# Side-chain substitutions in a minibinder against acetaldehyde dehydrogenase 1

Target, acetaldehyde dehydrogenase 1: MKKIKCALIGPGNIGTDLLYKLRRSPVLEPVWMVGVDPASDGLARAREFGLKTTDKGVDGLLPHVVGDEIRIAFDATSAYVHRDNSDKLTALGVKMIDLTPAAIGPYCVPPVNLDAHLDSAQTNVNMVTCGGQATIPMVYAVSRVQPVAYGEIVATVSSRSVGPGTRKNIDEFTRTTSGAIEQVGGARKGKAIIVINPAEPPLIMRDTIHCLTDGPPDVDAITASVHAMVKEVQRYVPGYTLKNGPVFDGNRVSVFMEVEGLGDYLPKYAGNLDIMTAAAAATAERFAEQMLAATAATA

Starting minibinder: MEIIKIFKIGDKNFFVVYSDDSTVAFEIEGKGIVVAHYSKELGLTLYFPNGIEESELDEETKEKIKEKAKKLIKENKEEYGEEIE

Folding the sequences together gives this model.
């Protein structure tokens, strides 16, 4: 029955979709929505769900953190303000789940490296990118079997589900995702490509992953690893589907994924946003479970 | 979507809608998008992000797409004055 209380910062599409997921959490209780625009639809919706709200940014939340026992905060704002938000909240003992491009903490892809972040005293983890959340699990599924010299991914998302930040800085998105393919996915070299698809009606997110192994791929082991990883991601993203693969051509292993969103707040074609909010919620739930277990201990 | 160049392959127009020193995106006349990407590691790889599946193209057509993309990528590297190693 006891839940860990959390705050959402940024009442846009990501923050509002995340609110819907958190309201269903067995271990998290969203209690604050933080924004800067008093006319925000996201703030109004949070009030309808019974959350406290402020339009004064993080500064309007800080006086209430201790009294409302807030332990976890999600930052869905911007790279410009994330460091300030994080510094202020972590000083009060709050763990930060960073959905912004700022990436001041380590990258987190739940089925790949969350256990390591749980074992350390991390106060801030970053959710990479939507393309990263969709493709890095597959790169890791290959690299945990045998060395991957090169990982190349293409993430295709509907133009209707892409915010202004991604459109304005595609180079930053590709650079961040390429780096995380290496750092988290375990490929020695990574390359990410994003395609913003203007088709009408909108298509769901599609992802292609190519891994080049050093020597001949172990077909059976890689196939088992890929299927196991699909099941792991499906625990928090039910719409994560293996469309085709793994396909083997020489030392190249190819995997084709689709991501269909749940249709909570955002439409089903917004699989890119759904996987971001789902990964953030899953990450926070694991931290919450750890916090609840520590509280129950008699030591 | 801004059209950079037009090629005809078979009876269809292929509109180049993006081109740089490693990547070319084609819109196939009213159908969908094919992306060609060159890396040293994989060579030229085709991607089918929208509207058309790889199985809808025969091998001859895919090879023609690759050849046009390779030519454009080479021209882009030479236009920018980059050394090929």
């Amino acid at each position: 029955m006891k839940k860990i209380k959390c705050a959402l910062i940024g009442p846009g599409n990501i923050g509002t979709d995340l609110l819907y997921k958190l309201r269903r959490s067995p271990v998290l209780e969203p209690v604050w929505m933080v924004g800067v625009d008093p006319a925000s639809d996201g703030l109004a919706r949070a009030r309808e769900f019974g959350l406290k709200t402020t339009d004064k940014g993080v500064d309007g939340l800080l006086p209430h953190v201790v009294g409302d026992e807030i332990r976890i905060a999600f930052d869905a704002t911007s790279a410009y303000v994330h460091r300030d938000n994080s510094d202020k909240l972590t000083a009060l003992g709050v763990k930060m789940i960073d959905l912004t491009p700022a990436a001041i903490g380590p990258y987190c892809v739940p089925p790949v490296n969350l256990d390591a972040h749980l074992d350390s005293a991390q106060t801030n983890v970053n959710m990479v990118t939507c393309g990263g959340q969709a493709t890095i699990p597959m790169v890791y599924a290959v690299s945990r079997v045998q060395p991957v010299a090169y990982g190349e991914i293409v993430a295709t998302v509907s133009s209707r589900s892409v915010g202004p930040g991604t459109r304005k800085n595609i180079d930053e998105f590709t650079r961040t995702t390429s780096g995380a393919i290496e750092q988290v996915g375990g490929a020695r070299k990574g390359k990410a490509i994003i395609v913003i698809n203007p088709a009408e009606p909108p298509l769901i997110m599609r992802d292609t992953i190519h891994c080049l192994t050093d020597g001949p791929p172990d077909v059976d082991a890689i196939t088992a690893s890929v299927h196991a990883m699909v099941k792991e991601v499906q625990r928090y993203v039910p719409g994560y589907t293996l469309k085709n693969g793994p396909v083997f051509d020489g030392n190249r292993v190819s995997v084709f994924m689709e991501v269909e969103g749940l249709g909570d707040y955002l439409p089903k074609y917004a699989g890119n946003l759904d996987i971001m909010t789902a990964a953030a919620a899953a990450t926070a739930e694991r931290f919450a479970e750890q916090m609840l277990a520590a509280t129950a201990a008699t030591a | 979507m801004e059209i950079i160049k037009i090629f005809k392959i078979g009876d269809k127009n292929f509109f180049v809608v993006y081109s740089d020193d490693s990547t070319v995106a084609f819109e196939i006349e009213g159908k969908g998008i094919v992306v060609a990407h060159y890396s040293k590691e994989l060579g030229l790889t085709l991607y089918f992000p929208n509207g058309i599946e790889e199985s809808e193209l025969d091998e001859e057509t895919k090879e023609k797409i690759k050849e046009k993309a390779k030519k454009l990528i080479k021209e882009n590297k030479e236009e920018y004055g980059e050394e090929i190693e």

All structures and binding changes described here were predicted by computer, not measured.

## 1. I33M+V35A

The double substitution I33M+V35A was predicted to leave binding essentially unchanged. Both positions lay in the binder's fourth strand, where Ile33 grazed the target's Pro198 and Val35 grazed its Val195. The longer Met33 brushed both target residues, while Ala35 stayed in marginal contact with Val195. One set of loose nonpolar contacts had apparently replaced another, and the starting design remained the template, the best design so far and the basis for the next variant.

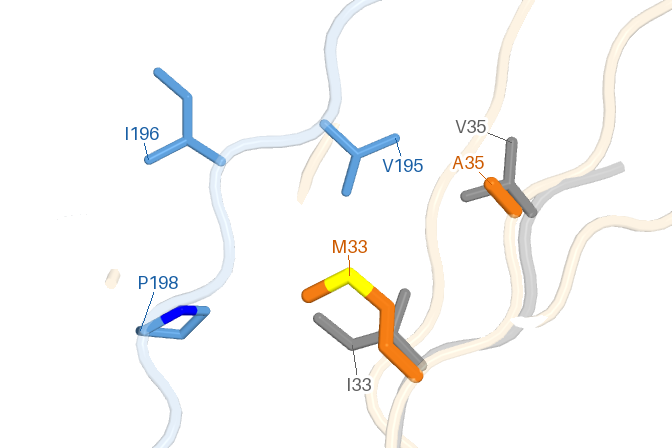
I33M+V35A is shown near the target's Val195, Ile196 and Pro198, with old side chains in gray, new ones in orange and target residues in blue. The close-ups each come from a single predicted structure, whose polar contacts are dashed; the text follows the consensus of the predictions, so the two can differ.

## 2. V35A+E41L

Combining V35A with E41L was predicted to weaken binding. In the template, the binder's loop residue Glu41 lay against the target's Tyr150 and Lys189 and formed a salt bridge with the lysine, which leucine cannot do. The variant could not be placed reliably on the target, so its contacts were unknown. Since Ala35 had been tolerated alongside Met33, the missing carboxylate was the likelier cause, although E41L was not tested alone. Neither substitution was kept.

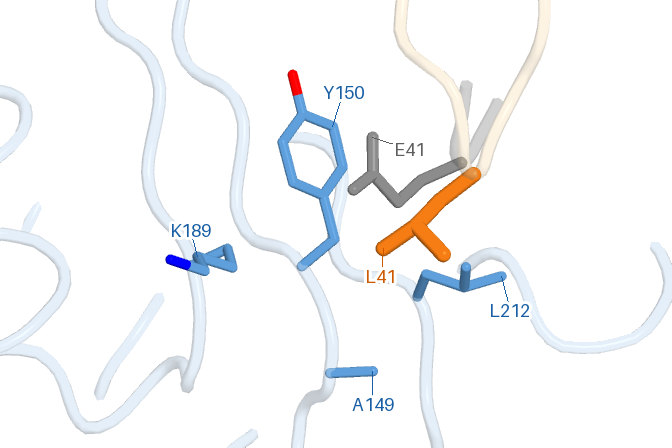
E41L is shown with the target's Ala149, Tyr150, Lys189 and Leu212.

## 3. G51P

With G51P, the binder was predicted to bind far more tightly. Gly51, in the loop after the fifth strand, had scarcely reached the target's Leu203, whereas the proline ring rested against it. The surrounding binder residues also adjusted. Phe48 gained a backbone hydrogen bond to the target's Arg206, and Ile33 settled against Pro198. Asn50 gave up its earlier hydrogen bond and packing with the target's Asn197 for a backbone hydrogen bond to the same residue.

Proline both supplies nonpolar surface and restricts the backbone, so it may have covered Leu203 while holding the loop in a shape suited to hydrogen bonding. This variant became the template.

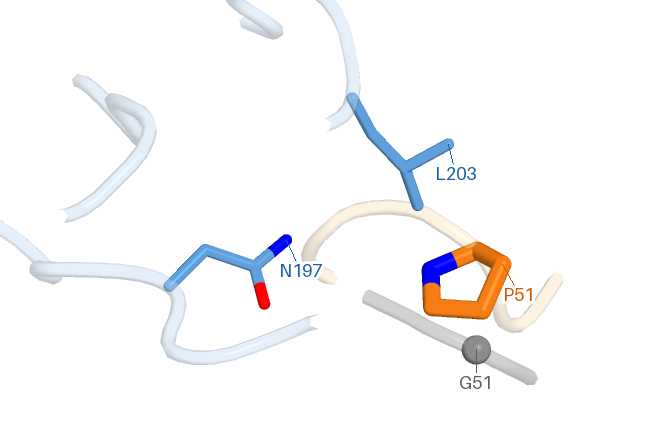
G51P is shown beside the target's Asn197 and Leu203.

## 4. H37F

H37F made no appreciable difference to predicted binding. His37, in the binder's fourth strand, lay against the target's Glu152, Lys191 and Ile193, and phenylalanine occupied the same patch. The binder's Ser39 gained a hydrogen bond to Glu152, without evident benefit. The exchange suggested that packing mattered more here than the polar atoms of the histidine ring. The template retained His37.

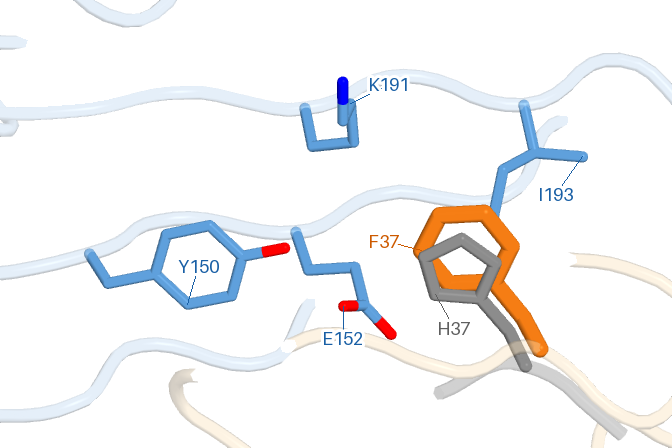
H37F is shown among the target's Tyr150, Glu152, Lys191 and Ile193.

## 5. E41K

The charge reversal E41K was computed to be strongly unfavorable. It removed the binder carboxylate that had paired with the target's Lys189 and introduced a positive charge, which would be expected to repel that lysine. No dependable model of the complex emerged, so the repulsion remained an inference. Together with the earlier leucine variant, this single substitution pointed to a need for negative charge at position 41. Glu41 stayed.

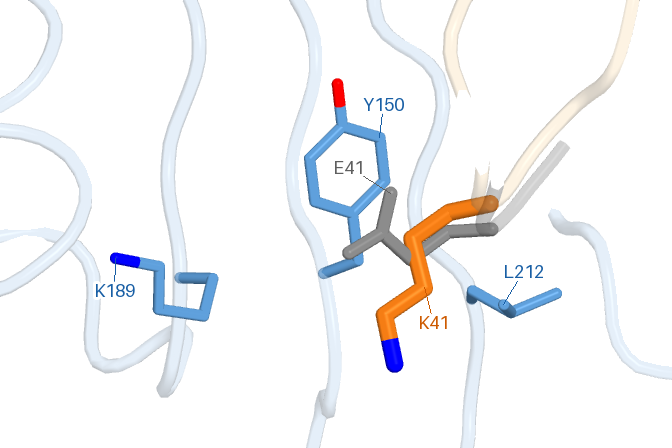
E41K is shown with the target's Tyr150, Lys189 and Leu212.

## 6. T45V

T45V came out level with the template in the prediction. Thr45, in the binder's fifth strand, made only glancing contact with the target's Glu152, His210 and Arg252, and valine still skimmed the last two. Valine has nearly the shape of threonine but carries a methyl in place of the hydroxyl, so that hydroxyl seemed to contribute little. The substitution was not adopted.

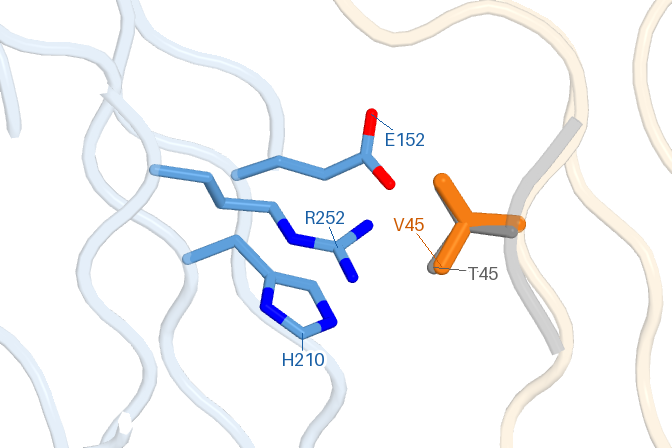
T45V is shown near the target's Glu152, His210 and Arg252.

## 7. N50G

Removing a side chain through N50G was predicted to boost binding. In the template, the binder's loop residue Asn50 lay against the target's Leu203 and Arg206 and formed hydrogen bonds with Arg206 and the backbone of Ile204. Glycine kept only the backbone hydrogen bond to the target's Asn197, and the binder's Ile52 also lost a backbone hydrogen bond to Arg206.

These losses did not explain the improvement. One possibility was that glycine, which tolerates backbone angles that other residues disfavor, relieved strain between the binder's Pro49 and Pro51. Gly50 joined Pro51 in the new template.

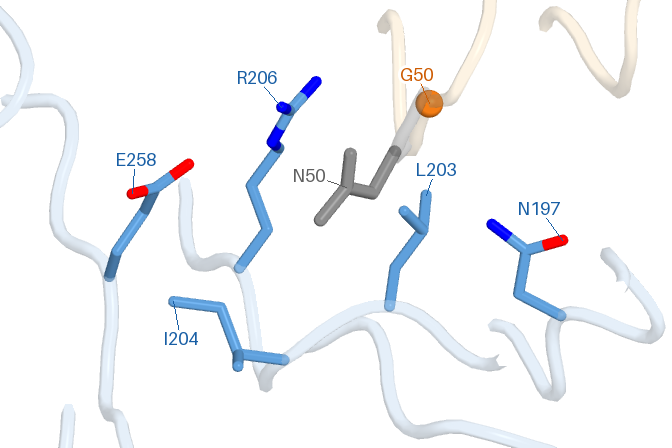
N50G is shown with the target's Asn197, Leu203, Ile204, Arg206 and Glu258.

## 8. I33L+V35L

The pair I33L+V35L came out ahead in the prediction. In the binder's fourth strand, Val35 had only just reached the target's Val195, but the longer Leu35 packed against both Val154 and Val195. Position 33 loosened, exchanging the packing of isoleucine on the target's Pro198 for light contacts with Val195, Asn197 and Pro198.

Better coverage of the target's two valines was a plausible explanation, since leucine extends a nonpolar branch farther from the backbone than valine does. Neither substitution was tested separately, however, so the gain belonged to the pair. Both were carried forward.

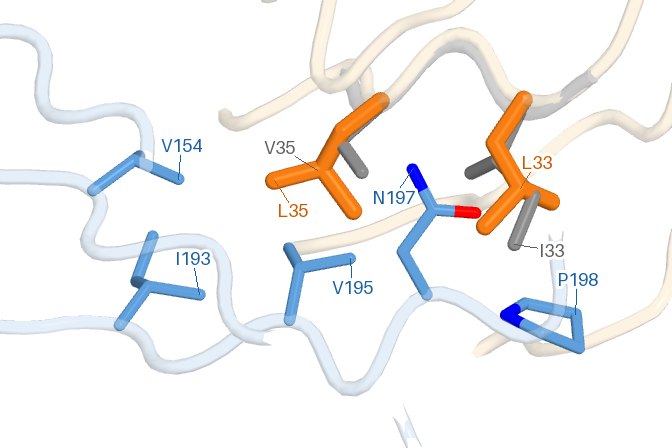
I33L+V35L is shown with the target's Val154, Ile193, Val195, Asn197 and Pro198.

## 9. S55E

S55E was computed to be neutral. Neither serine nor glutamate at this binder loop position made lasting contact with the target, so the added charge had no obvious partner. Elsewhere, the binder's Thr45 gained packing on the target's His210, while Leu35 lost its packing on Val195. The template was left as it was.

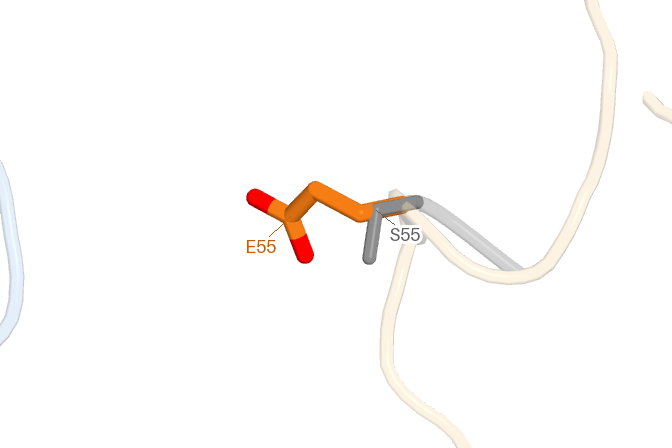
S55E is shown with no target residue close enough to be drawn.

## 10. H37R

Predicted binding held about steady with H37R. Arginine preserved the binder's packing on the target's Glu152, Lys191 and Ile193 and added a salt bridge to Glu152, but it also brought positive charge close to Lys191. Packing was lost elsewhere, between the binder's Leu35, Ser39 and Glu41 and the target's Val195, Tyr150 and Lys189, respectively.

These costs may have canceled the benefit of the salt bridge. Histidine, phenylalanine and arginine all covered the same patch with similar results, and His37 was retained.

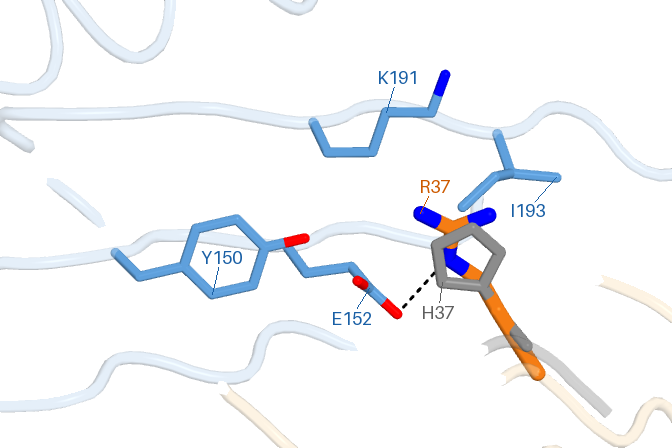
H37R is shown among the target's Tyr150, Glu152, Lys191 and Ile193.

## 11. Y47E+E53D

Y47E+E53D was predicted to diminish binding sharply. Tyr47, in the binder's fifth strand, had formed a hydrogen bond to the target's Glu152 and lain across Val154, Thr208 and His210. Glu47 still packed on Val154 and Thr208 and made hydrogen bonds to Thr208 and His210, but it lost the bond to Glu152 and the packing on His210. The binder's Leu35 also slipped from both target valines, and Ser39 from Tyr150.

In the binder's loop, Asp53 preserved the salt bridges of Glu53 with the target's Arg206 and Lys243. Suspicion therefore fell mainly on replacing a broad aromatic ring with a carboxylate beside a nonpolar patch and the acidic Glu152, although a cost from the shorter aspartate could not be excluded. Both substitutions were discarded.

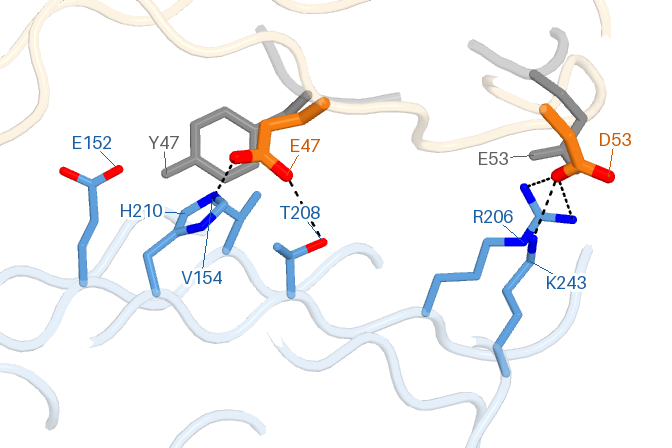
Y47E+E53D is shown with the target's Glu152, Val154, Arg206, Thr208, His210 and Lys243.

## 12. F48Y

F48Y neither strengthened nor weakened predicted binding to any clear degree. This binder loop residue engaged the target's Arg206 through a backbone hydrogen bond, which tyrosine preserved. The added hydroxyl found no target partner, and new packing between the binder's Thr45 and the target's His210 brought no evident advantage. Phe48 remained in the template.

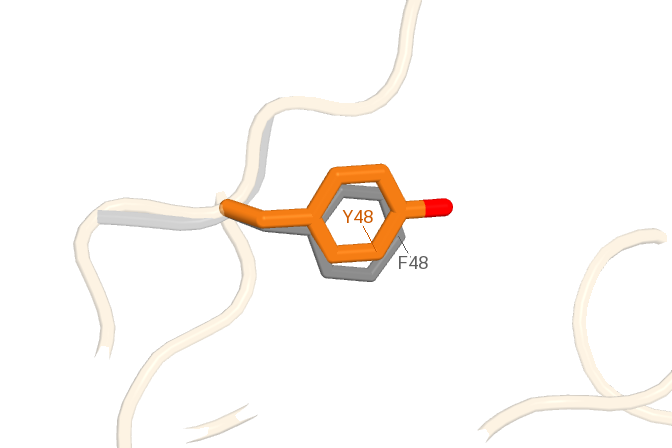
F48Y is shown without target residues, none being near enough to draw.

## 13. I52V

Shortening a side chain with I52V had little effect on predicted binding. The binder's loop residue Ile52 had only brushed the target's Arg206, and valine made no persistent contact at all. So marginal an interaction was apparently dispensable. The template kept isoleucine.

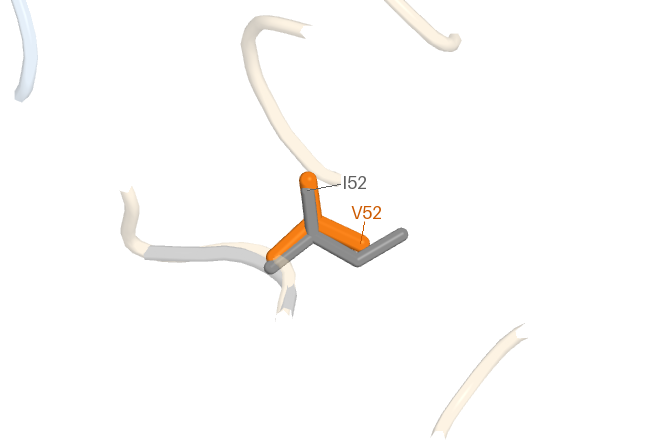
I52V is shown with no target residue within drawing range.

## 14. L33E+E53L

The variant L33E+E53L fell far behind in the prediction, and its position on the target was too uncertain to assign contacts. L33E put a charge in the binder's fourth strand, where leucine had lightly touched the target's Val195, Asn197 and Pro198. E53L removed the loop carboxylate that had paired with the target's Arg206 and Lys243. Either mismatch could have been costly, and their effects could not be separated. Neither substitution was kept.

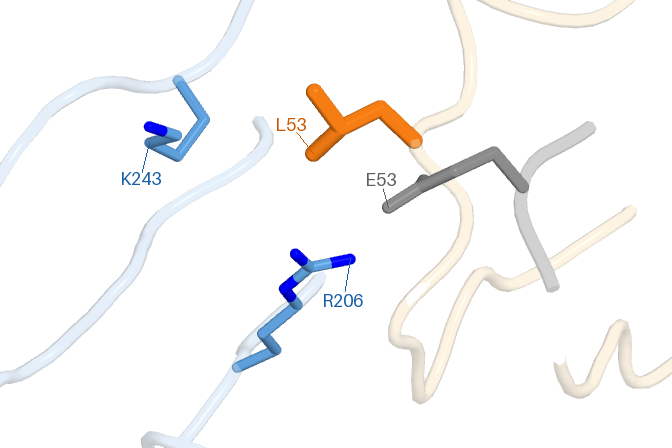
E53L is shown beside the target's Arg206 and Lys243.

## The best design and the target's preferences

The best design overall was the template established by variant 8. It carried I33L+V35L+N50G+G51P and was predicted to bind far more tightly than the starting minibinder, with a confidently modeled interface.

Final sequence: MEIIKIFKIGDKNFFVVYSDDSTVAFEIEGKGLVLAHYSKELGLTLYFPGPIEESELDEETKEKIKEKAKKLIKENKEEYGEEIE

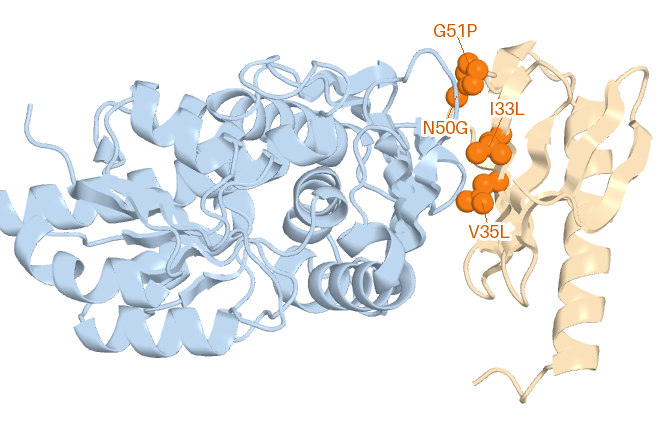
The final complex is shown with the target in pale blue, the binder in pale orange and the side chains that differ from the start as orange spheres.

The predictions favored nonpolar and aromatic coverage of the target's strands. The binder's Leu35, introduced together with Leu33, covered Val154 and Val195, while Tyr47 spanned Val154, Thr208 and His210 and hydrogen-bonded to Glu152. Binder position 37 accepted any of the sizable side chains tried against Glu152, Lys191 and Ile193. The binder's Ser39 and Leu42 also packed around the target's Tyr150, but neither was varied.

In the binder's loop, the predictions favored glycine at 50 and proline at 51. Pro51 rested on the target's Leu203, the unvaried Pro49 lay on Thr156 and Val195, and the backbone of residues 48 to 50 hydrogen-bonded to Arg206 and Asn197. Binder positions 45, 48, 52 and 55 tolerated the substitutions tried without gaining from them.

Acidic binder side chains complemented the target's basic residues, with Glu41 facing Lys189 and, on less direct evidence, Glu53 facing Arg206 and Lys243. The clearest thing to avoid was a positive charge at 41. Paired substitutions also cautioned against leucine at 41 or 53 and against glutamate at 33 or 47.